# Side-chain replacements in a nanobody against a helix-turn-helix protein

The target is a DNA-binding helix-turn-helix (HTH) domain-containing protein from Nitrospinota, or possibly one domain of it.

Target sequence: MRKYRPESKPGDQAIVVSKTDQVLDGDSGVLPDDELRRMEHHNLLKALQQTRWQVAGSGGAAELLGIKPTTLASRIKKMNIKKPS

The site spans a helix and nearby loops, and the binder is a nanobody (VHH), numbered sequentially rather than by an antibody scheme.

Starting binder: QVKLEESGGGLVQAGRSLRLSCAASEHLDDLIMVGWFRQAPGKERESVAVIITGIDVASYADSVKGRFTISRDNAKKTLYLQMNSLKPEDTAVYYCAAMSPDEPDFTSWGQGTQVTVSS

Modelled complex:
């Protein structure tokens, strides 16, 4: 199951623990929404960087991500991604 | 809905240049994408050049790379297409188009301007 689930520094609970019943559920396969959004942002940046910020066309980031260029453009705007100067 | 109006089309000899303008009702940087499309007789409309405004990146059709340049003046709400080294196969109606926020594709289109390149 585990590919990039959060590490076990109990990410989803601050525990006031009795010794016997404060073990967190070991299956943390469900990620918090903010973690999924950070992963998406990071992945889009990687695709843009790897394609030297070419969005459309053969060898572009949209092709690499498997989405339409218009979809990628919308996500770039929504996430406020900026090209480094 | 953003309103778009093209200008600058006409008849021009092959090898010459032409600059198209597109006046928009909104600042271009408020849009997701802006660009130029063209439709030649008997052919489907095709993308010529587009700008992704959030990152200021342009993409061009292979057939126009190195000859055409898309640019914009956000303060004047104007999009441009500089067309150099024109060829007869560039003959088409050229359309300005825009993709607004929250739209999945280009939904705003001008009425088009005819460009005719004579050999």
């Amino acid at each position: 199951m585990r590919k990039y689930r959060p590490e076990s520094k109990p990410g989803d609970q601050a525990i006031v623990v009795s010794k016997t019943d404060q073990v967190l559920d070991g299956d943390s396969g469900v990620l918090p929404d903010d973690e999924l959004r950070r992963m998406e942002h990071h992945n889009l940046l990687k695709a843009l960087q790897q394609t030297r910020w070419q969005v459309a066309g053969s060898g572009g980031a949209a092709e690499l991500l498997g989405i339409k260029p218009t979809t990628l453009a919308s996500r770039i705007k929504k996430m406020n991604i900026k090209k480094p100067s | 809905q953003v309103k778009l109006e093209e200008s600058g089309g006409g008849l021009v000899q092959a090898g010459r240049s032409l600059r198209l303008s597109c006046a928009a009702s909104e600042h271009l940087d408020d849009l997701i994408m802006v660009g130029w499309f063209r439709q030649a007789p008997g052919k489907e409309r095709e993308s010529v050049a587009v700008i992704i405004t959030g990152i200021d990146v342009a993409s061009y059709a292979d057939s126009v790379k190195g000859r055409f340049t898309i640019s914009r003046d956000n303060a004047k709400k104007t999009l441009y297409l500089q067309m150099n080294s024109l060829k007869p196969e560039d003959t088409a109606v050229y359309y300005c188009a825009a993709m607004s926020p929250d739209e999945p594709d280009f939904t705003s289109w001008g009425q088009g301007t005819q460009v005719t390149v004579s050999s």

The binder's Ile32 and Met33, in CDR1, lie against the target helix, together covering Thr70, Ala73 and Lys77. In CDR2, Ile52 meets the target's Val55 and Ala73, while Ile55 meets its Trp53, Ile76 and Lys82. In CDR3, Met99, Phe106 and the backbone of Pro104 gather around target Thr70.

All structures and outcomes here are computed predictions, with no measurements behind them. Each mutant is made from and compared with the best design so far, called the reference.

## 1. D29Q + I55V + M99N

The thing to know about D29Q + I55V + M99N is that it is predicted to weaken the interaction greatly. Binder Asp29 only grazes target Lys77, but the other replacements shorten Ile55 and put a polar amide in place of Met99. Lost hydrophobic packing is a plausible cause, although the mutant cannot be placed reliably and no single replacement can be blamed.

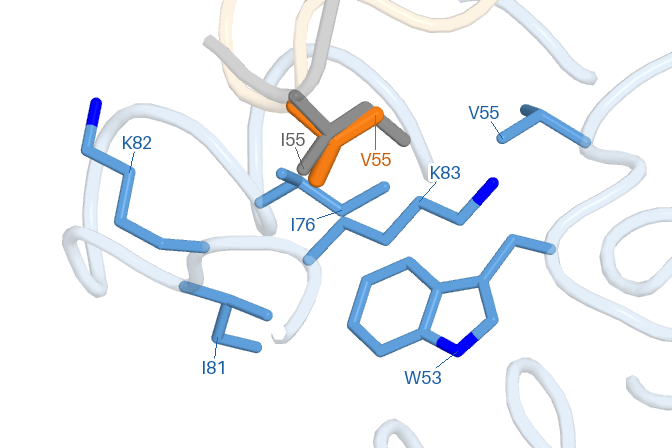
I55V near target Trp53, Ile76 and Lys82, with the old side chain gray, the new one orange and target residues blue. The close-ups each come from a single predicted structure, whose polar contacts are dashed; some don't hold up in repeat predictions, and the text doesn't count them.

## 2. F106Y

Were the binder to take on F106Y, the expected result would be essentially no change in binding. Either ring rests against target Thr70. Elsewhere, binder Ser59 gains a hydrogen bond to the backbone of target Ala56, and binder Asp105 a salt bridge to target Lys68, without evident benefit. The reference keeps Phe106.

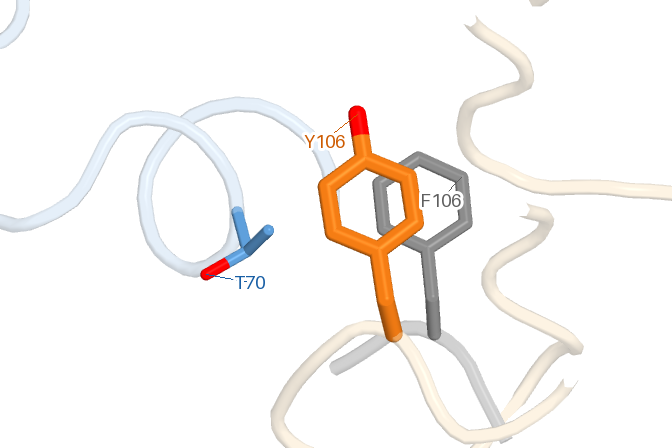
F106Y beside target Thr70.

## 3. I55F

Versus the reference, the I55F mutant is predicted to be the weaker binder. Phenylalanine keeps the target contacts of isoleucine and adds Leu48, Val55, Ile81 and Lys83, so the contacts alone do not explain the loss. The ring may be too bulky to sit comfortably between the helix and loops.

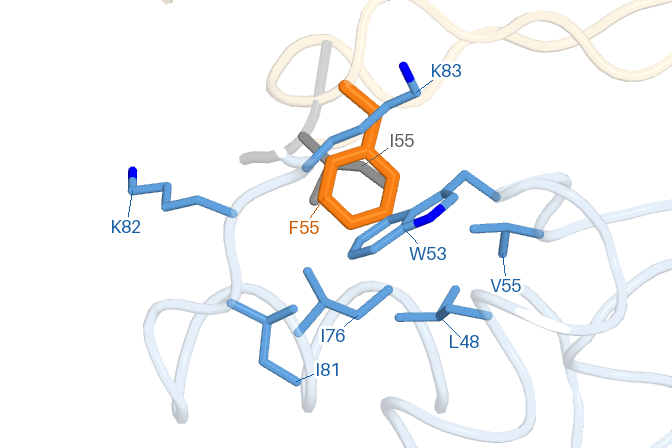
I55F among target Leu48, Trp53, Ile76 and Ile81.

## 4. G54L + D105E + F106Y

G54L + D105E + F106Y weakens the modelled interaction. Binder Leu54 reaches target Ile76 and Lys77, where glycine only brushed Ile81 and Lys82. Binder Glu105 stays peripheral, Tyr106 stays on target Thr70, and binder Met33 trades Thr70 for Pro69. Since F106Y alone is neutral, suspicion falls on the other two replacements or on the combination.

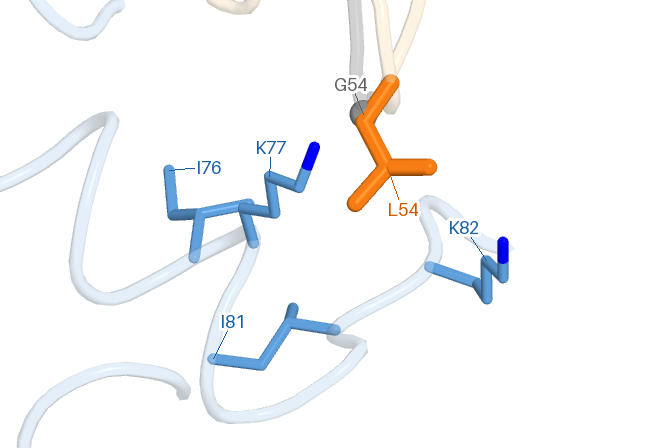
G54L near target Ile76, Lys77, Ile81 and Lys82.

## 5. I55M

Were the binder to take on I55M, the predicted result would be a large loss of binding. Isoleucine nestles against target Trp53, Ile76 and Lys82, whereas the mutant has no dependable binding mode. Both side chains are hydrophobic and similar in size, which suggests that the branched, less flexible shape of isoleucine matters.

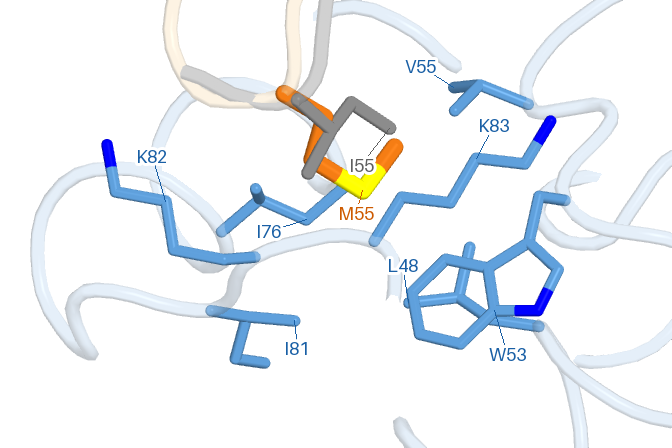
I55M among target Trp53, Val55, Ile76 and Lys82.

## 6. I32Q + I55L + M99Y

Versus the reference, I32Q + I55L + M99Y is computed to be much the weaker binder. It puts a polar group where isoleucine met target Ala73 and Lys77, moves a branch point beside target Trp53, and introduces a ring where methionine met target Thr70. Any of these could disturb packing, but the modelled complex is too uncertain to say which.

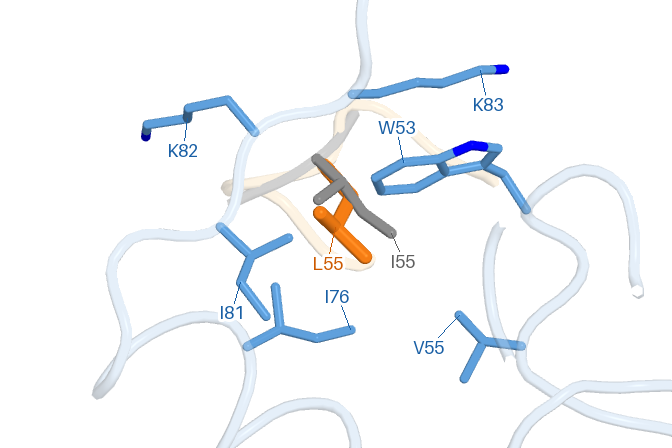
I55L, with the mutant laid onto the reference pose, near target Trp53, Ile76 and Lys82.

## 7. V57W

The point about V57W is that it is expected to weaken the interaction sharply. Binder Val57 lies just within reach of target Trp53 and Lys83, and with tryptophan there, no convincing complex emerges. A lightly touching residue does not necessarily have room to grow, and the indole may crowd the target loops.

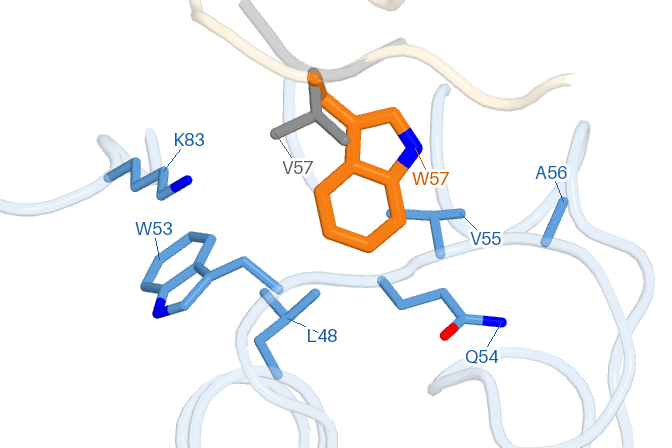
V57W, with the mutant laid onto the reference pose, near target Trp53, Gln54 and Lys83.

## 8. D105T

With D105T, the predicted result is a loss of binding. Binder Asp105 skims target Lys68 and Thr70, while threonine retains only the marginal contact with Thr70. Removing a negative charge near a lysine may cost an attraction that acts even without close contact.

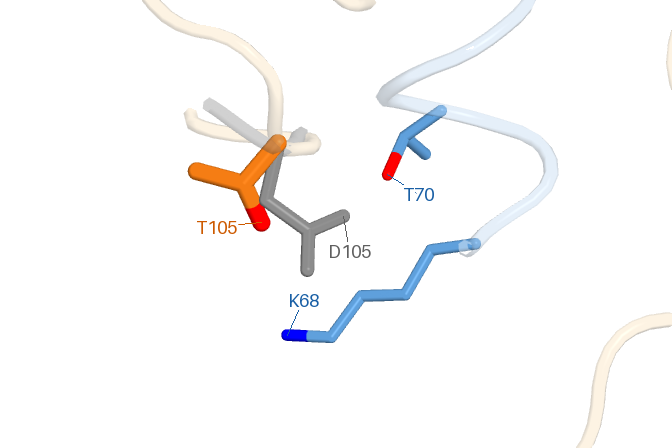
D105T near target Lys68 and Thr70.

## 9. S59I

Against the reference, still the starting design, S59I is predicted to bind more weakly. Isoleucine turns a glancing contact with target Ala56 into real packing. However, it lacks the hydroxyl that could account for the hydrogen bond to the Ala56 backbone in mutants 2 and 3, so a small polar residue may suit this spot better.

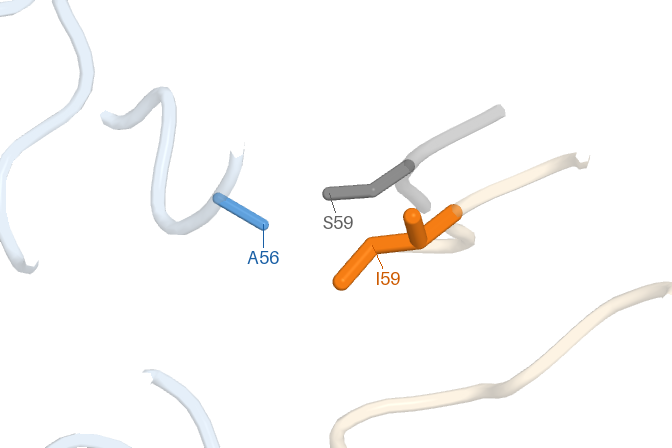
S59I beside target Ala56.

## 10. G54H

The thing to know about G54H is that it is predicted to strengthen the interaction greatly. Where glycine hardly reached the target, histidine lies against its Ile76, Lys77 and Asn80, and forms hydrogen bonds to Asn80 and the backbone of Ile81. Binder Ser59 also packs against target Ala56 and bonds to its backbone, while binder Ile55 lets go of target Lys82.

The imidazole ring probably succeeds by combining packing with polar recognition at the end of the helix. Leucine in mutant 4 reached Ile76 and Lys77 too, but its side chain cannot form hydrogen bonds. The G54H mutant becomes the reference.

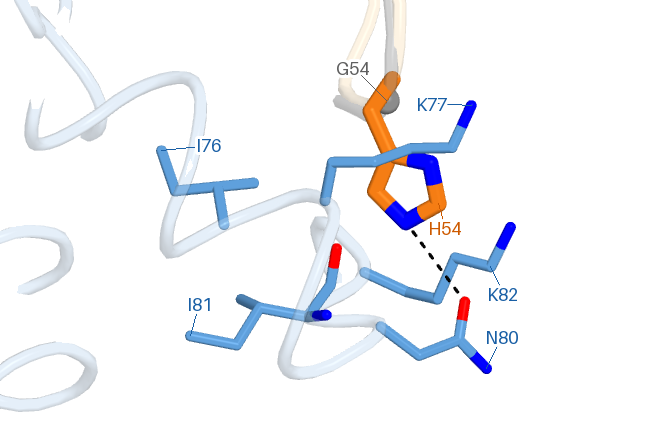
G54H among target Ile76, Lys77, Asn80 and Ile81.

## 11. I52D + D105S + F106N

Were the binder to take on I52D + D105S + F106N, the expected result would be a severe loss of binding. Binder Asp52 keeps target Val55 but loses Ala73, and neither Ser105 nor Asn106 holds on to target Thr70. The binder shifts, separating its Pro104 from Thr70 and its Ile32 from Lys77. A charge against a nonpolar patch and a loosened CDR3 may both contribute.

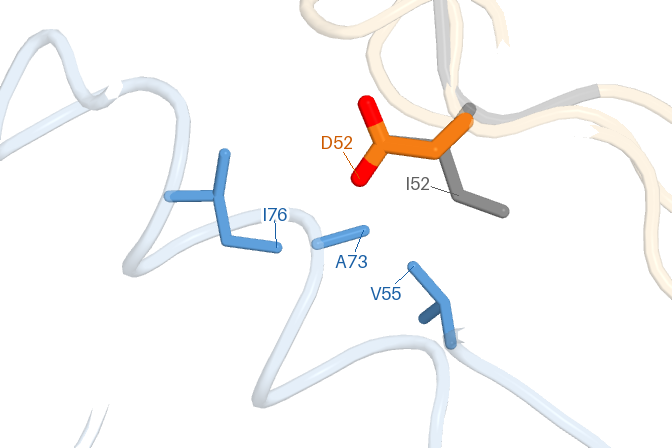
I52D near target Val55, Ala73 and Ile76.

## 12. I55F

Versus the reference, which now carries His54, the I55F mutant is predicted to be far weaker. Isoleucine touches target Trp53 and Ile76, while the ring again extends to Leu48, Val55, Ile81, Lys82 and Lys83. The same outcome in two backgrounds suggests that fit counts for more here than breadth of contact.

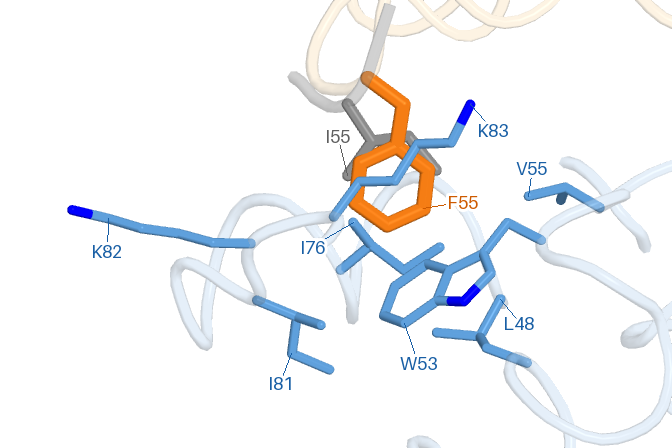
I55F among target Leu48, Trp53, Ile76 and Lys83.

## 13. M33W

M33W greatly weakens the computed interaction. Binder Met33 lies against Thr70 and Ala73 on the target helix, and the mutant cannot be positioned with any certainty. The helix probably approaches too closely to admit a large, rigid ring.

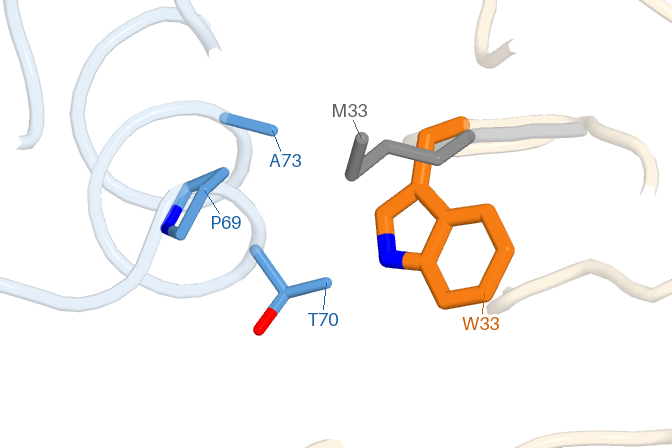
M33W near target Pro69, Thr70 and Ala73.

## 14. D105E

Were the binder to take on D105E, predicted binding would stay about the same. In this reference, aspartate rests on target Thr70. The longer glutamate keeps that contact and adds a hydrogen bond to Thr70 and a salt bridge to target Lys68. Such bonds may only repay the cost of shedding water and ordering flexible side chains. Asp105 is retained.

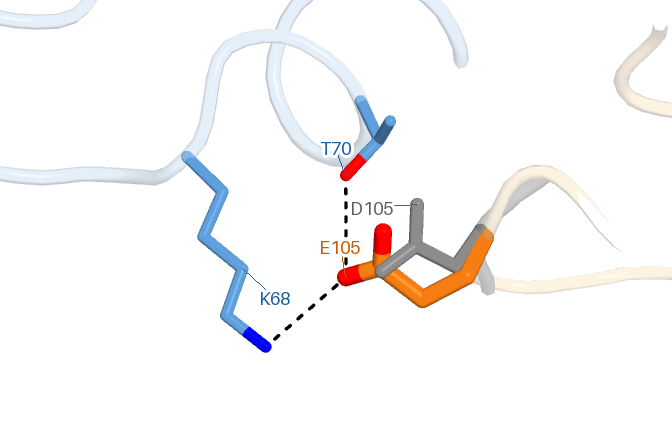
D105E beside target Lys68 and Thr70.

## 15. I32V + I52T + V57T

Versus the reference, I32V + I52T + V57T is predicted to be the stronger binder. Binder Val32 keeps target Ala73 but gives up Lys77, and binder Thr52 preserves the contacts with target Val55 and Ala73. Binder Val57 had settled against target Trp53, whereas Thr57 only brushes Trp53 and Lys83.

These contacts do not explain the gain, and no one replacement can take the credit. All three preserve beta branching while reducing size or hydrophobicity, and all pass into the new reference.

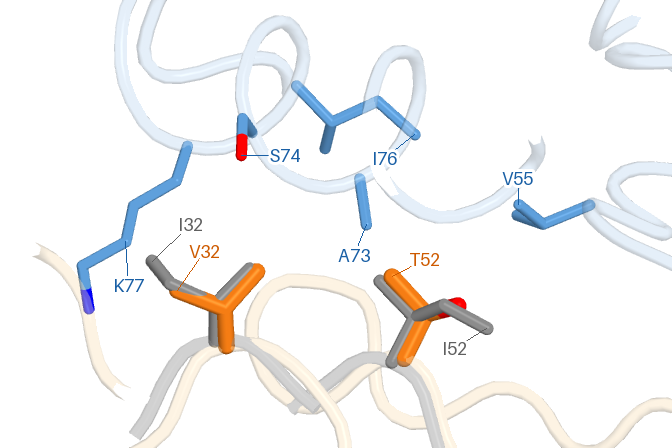
I32V and I52T near target Val55, Ala73 and Lys77.

## 16. V32I + I55V + D105S

V32I + I55V + D105S is expected to weaken the interaction. Binder Ile32 regains target Lys77, but binder Val55 loses target Ile76, and binder Ser105 scarcely reaches target Thr70. New contacts elsewhere, including a hydrogen bond from binder Thr57 to the backbone of target Trp53, do not compensate. The loss fits the earlier sensitivity of positions 55 and 105, though it isolates neither, and the reference stands.

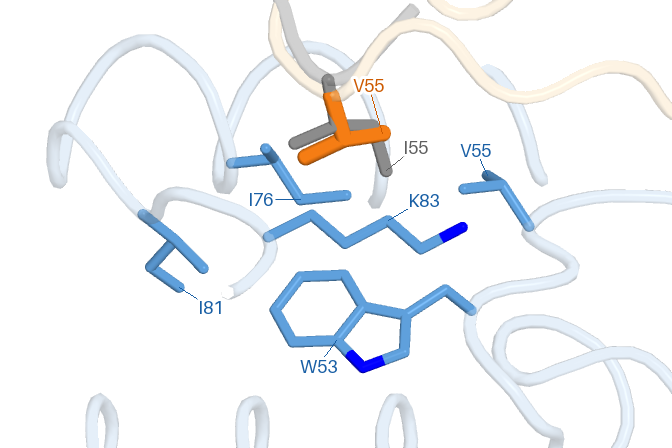
I55V near target Trp53, Val55 and Ile76.

## The final design and what the target favors

The best design is mutant 15, which carries I32V + I52T + G54H + V57T. It is predicted to bind far better than the starting nanobody, and its interface is modelled with confidence.

Final binder: QVKLEESGGGLVQAGRSLRLSCAASEHLDDLVMVGWFRQAPGKERESVAVITTHIDTASYADSVKGRFTISRDNAKKTLYLQMNSLKPEDTAVYYCAAMSPDEPDFTSWGQGTQVTVSS

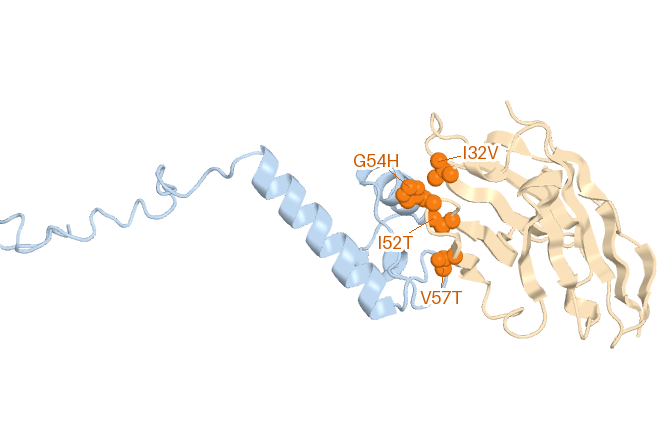
The whole final complex, with the target pale blue, the binder pale orange and side chains that differ from the start as orange spheres.

The predictions favor an interface built around CDR2. Binder position 54 does best with histidine, which both packs against the helix and hydrogen-bonds to target Asn80 and Ile81. Position 55 favors isoleucine against target Trp53 and Ile76, and position 59 a small hydroxyl-bearing residue beside target Ala56. Compact, beta-branched residues at 32, 52 and 57 are favored as a set.

Around target Thr70, the favored binder keeps Met33, Met99 and the backbone hydrogen bond of Pro104. It accepts either acidic residue at 105, and phenylalanine or tyrosine at 106.

The predictions disfavor tryptophan at binder positions 33 and 57, phenylalanine or methionine at 55, isoleucine at 59, and loss of the charge at 105. Aspartate at 52 and asparagine at 106 are also suspect, though tested only in combination. Overall, they favor side chains that match the local shape and polarity over those that simply touch more of the target.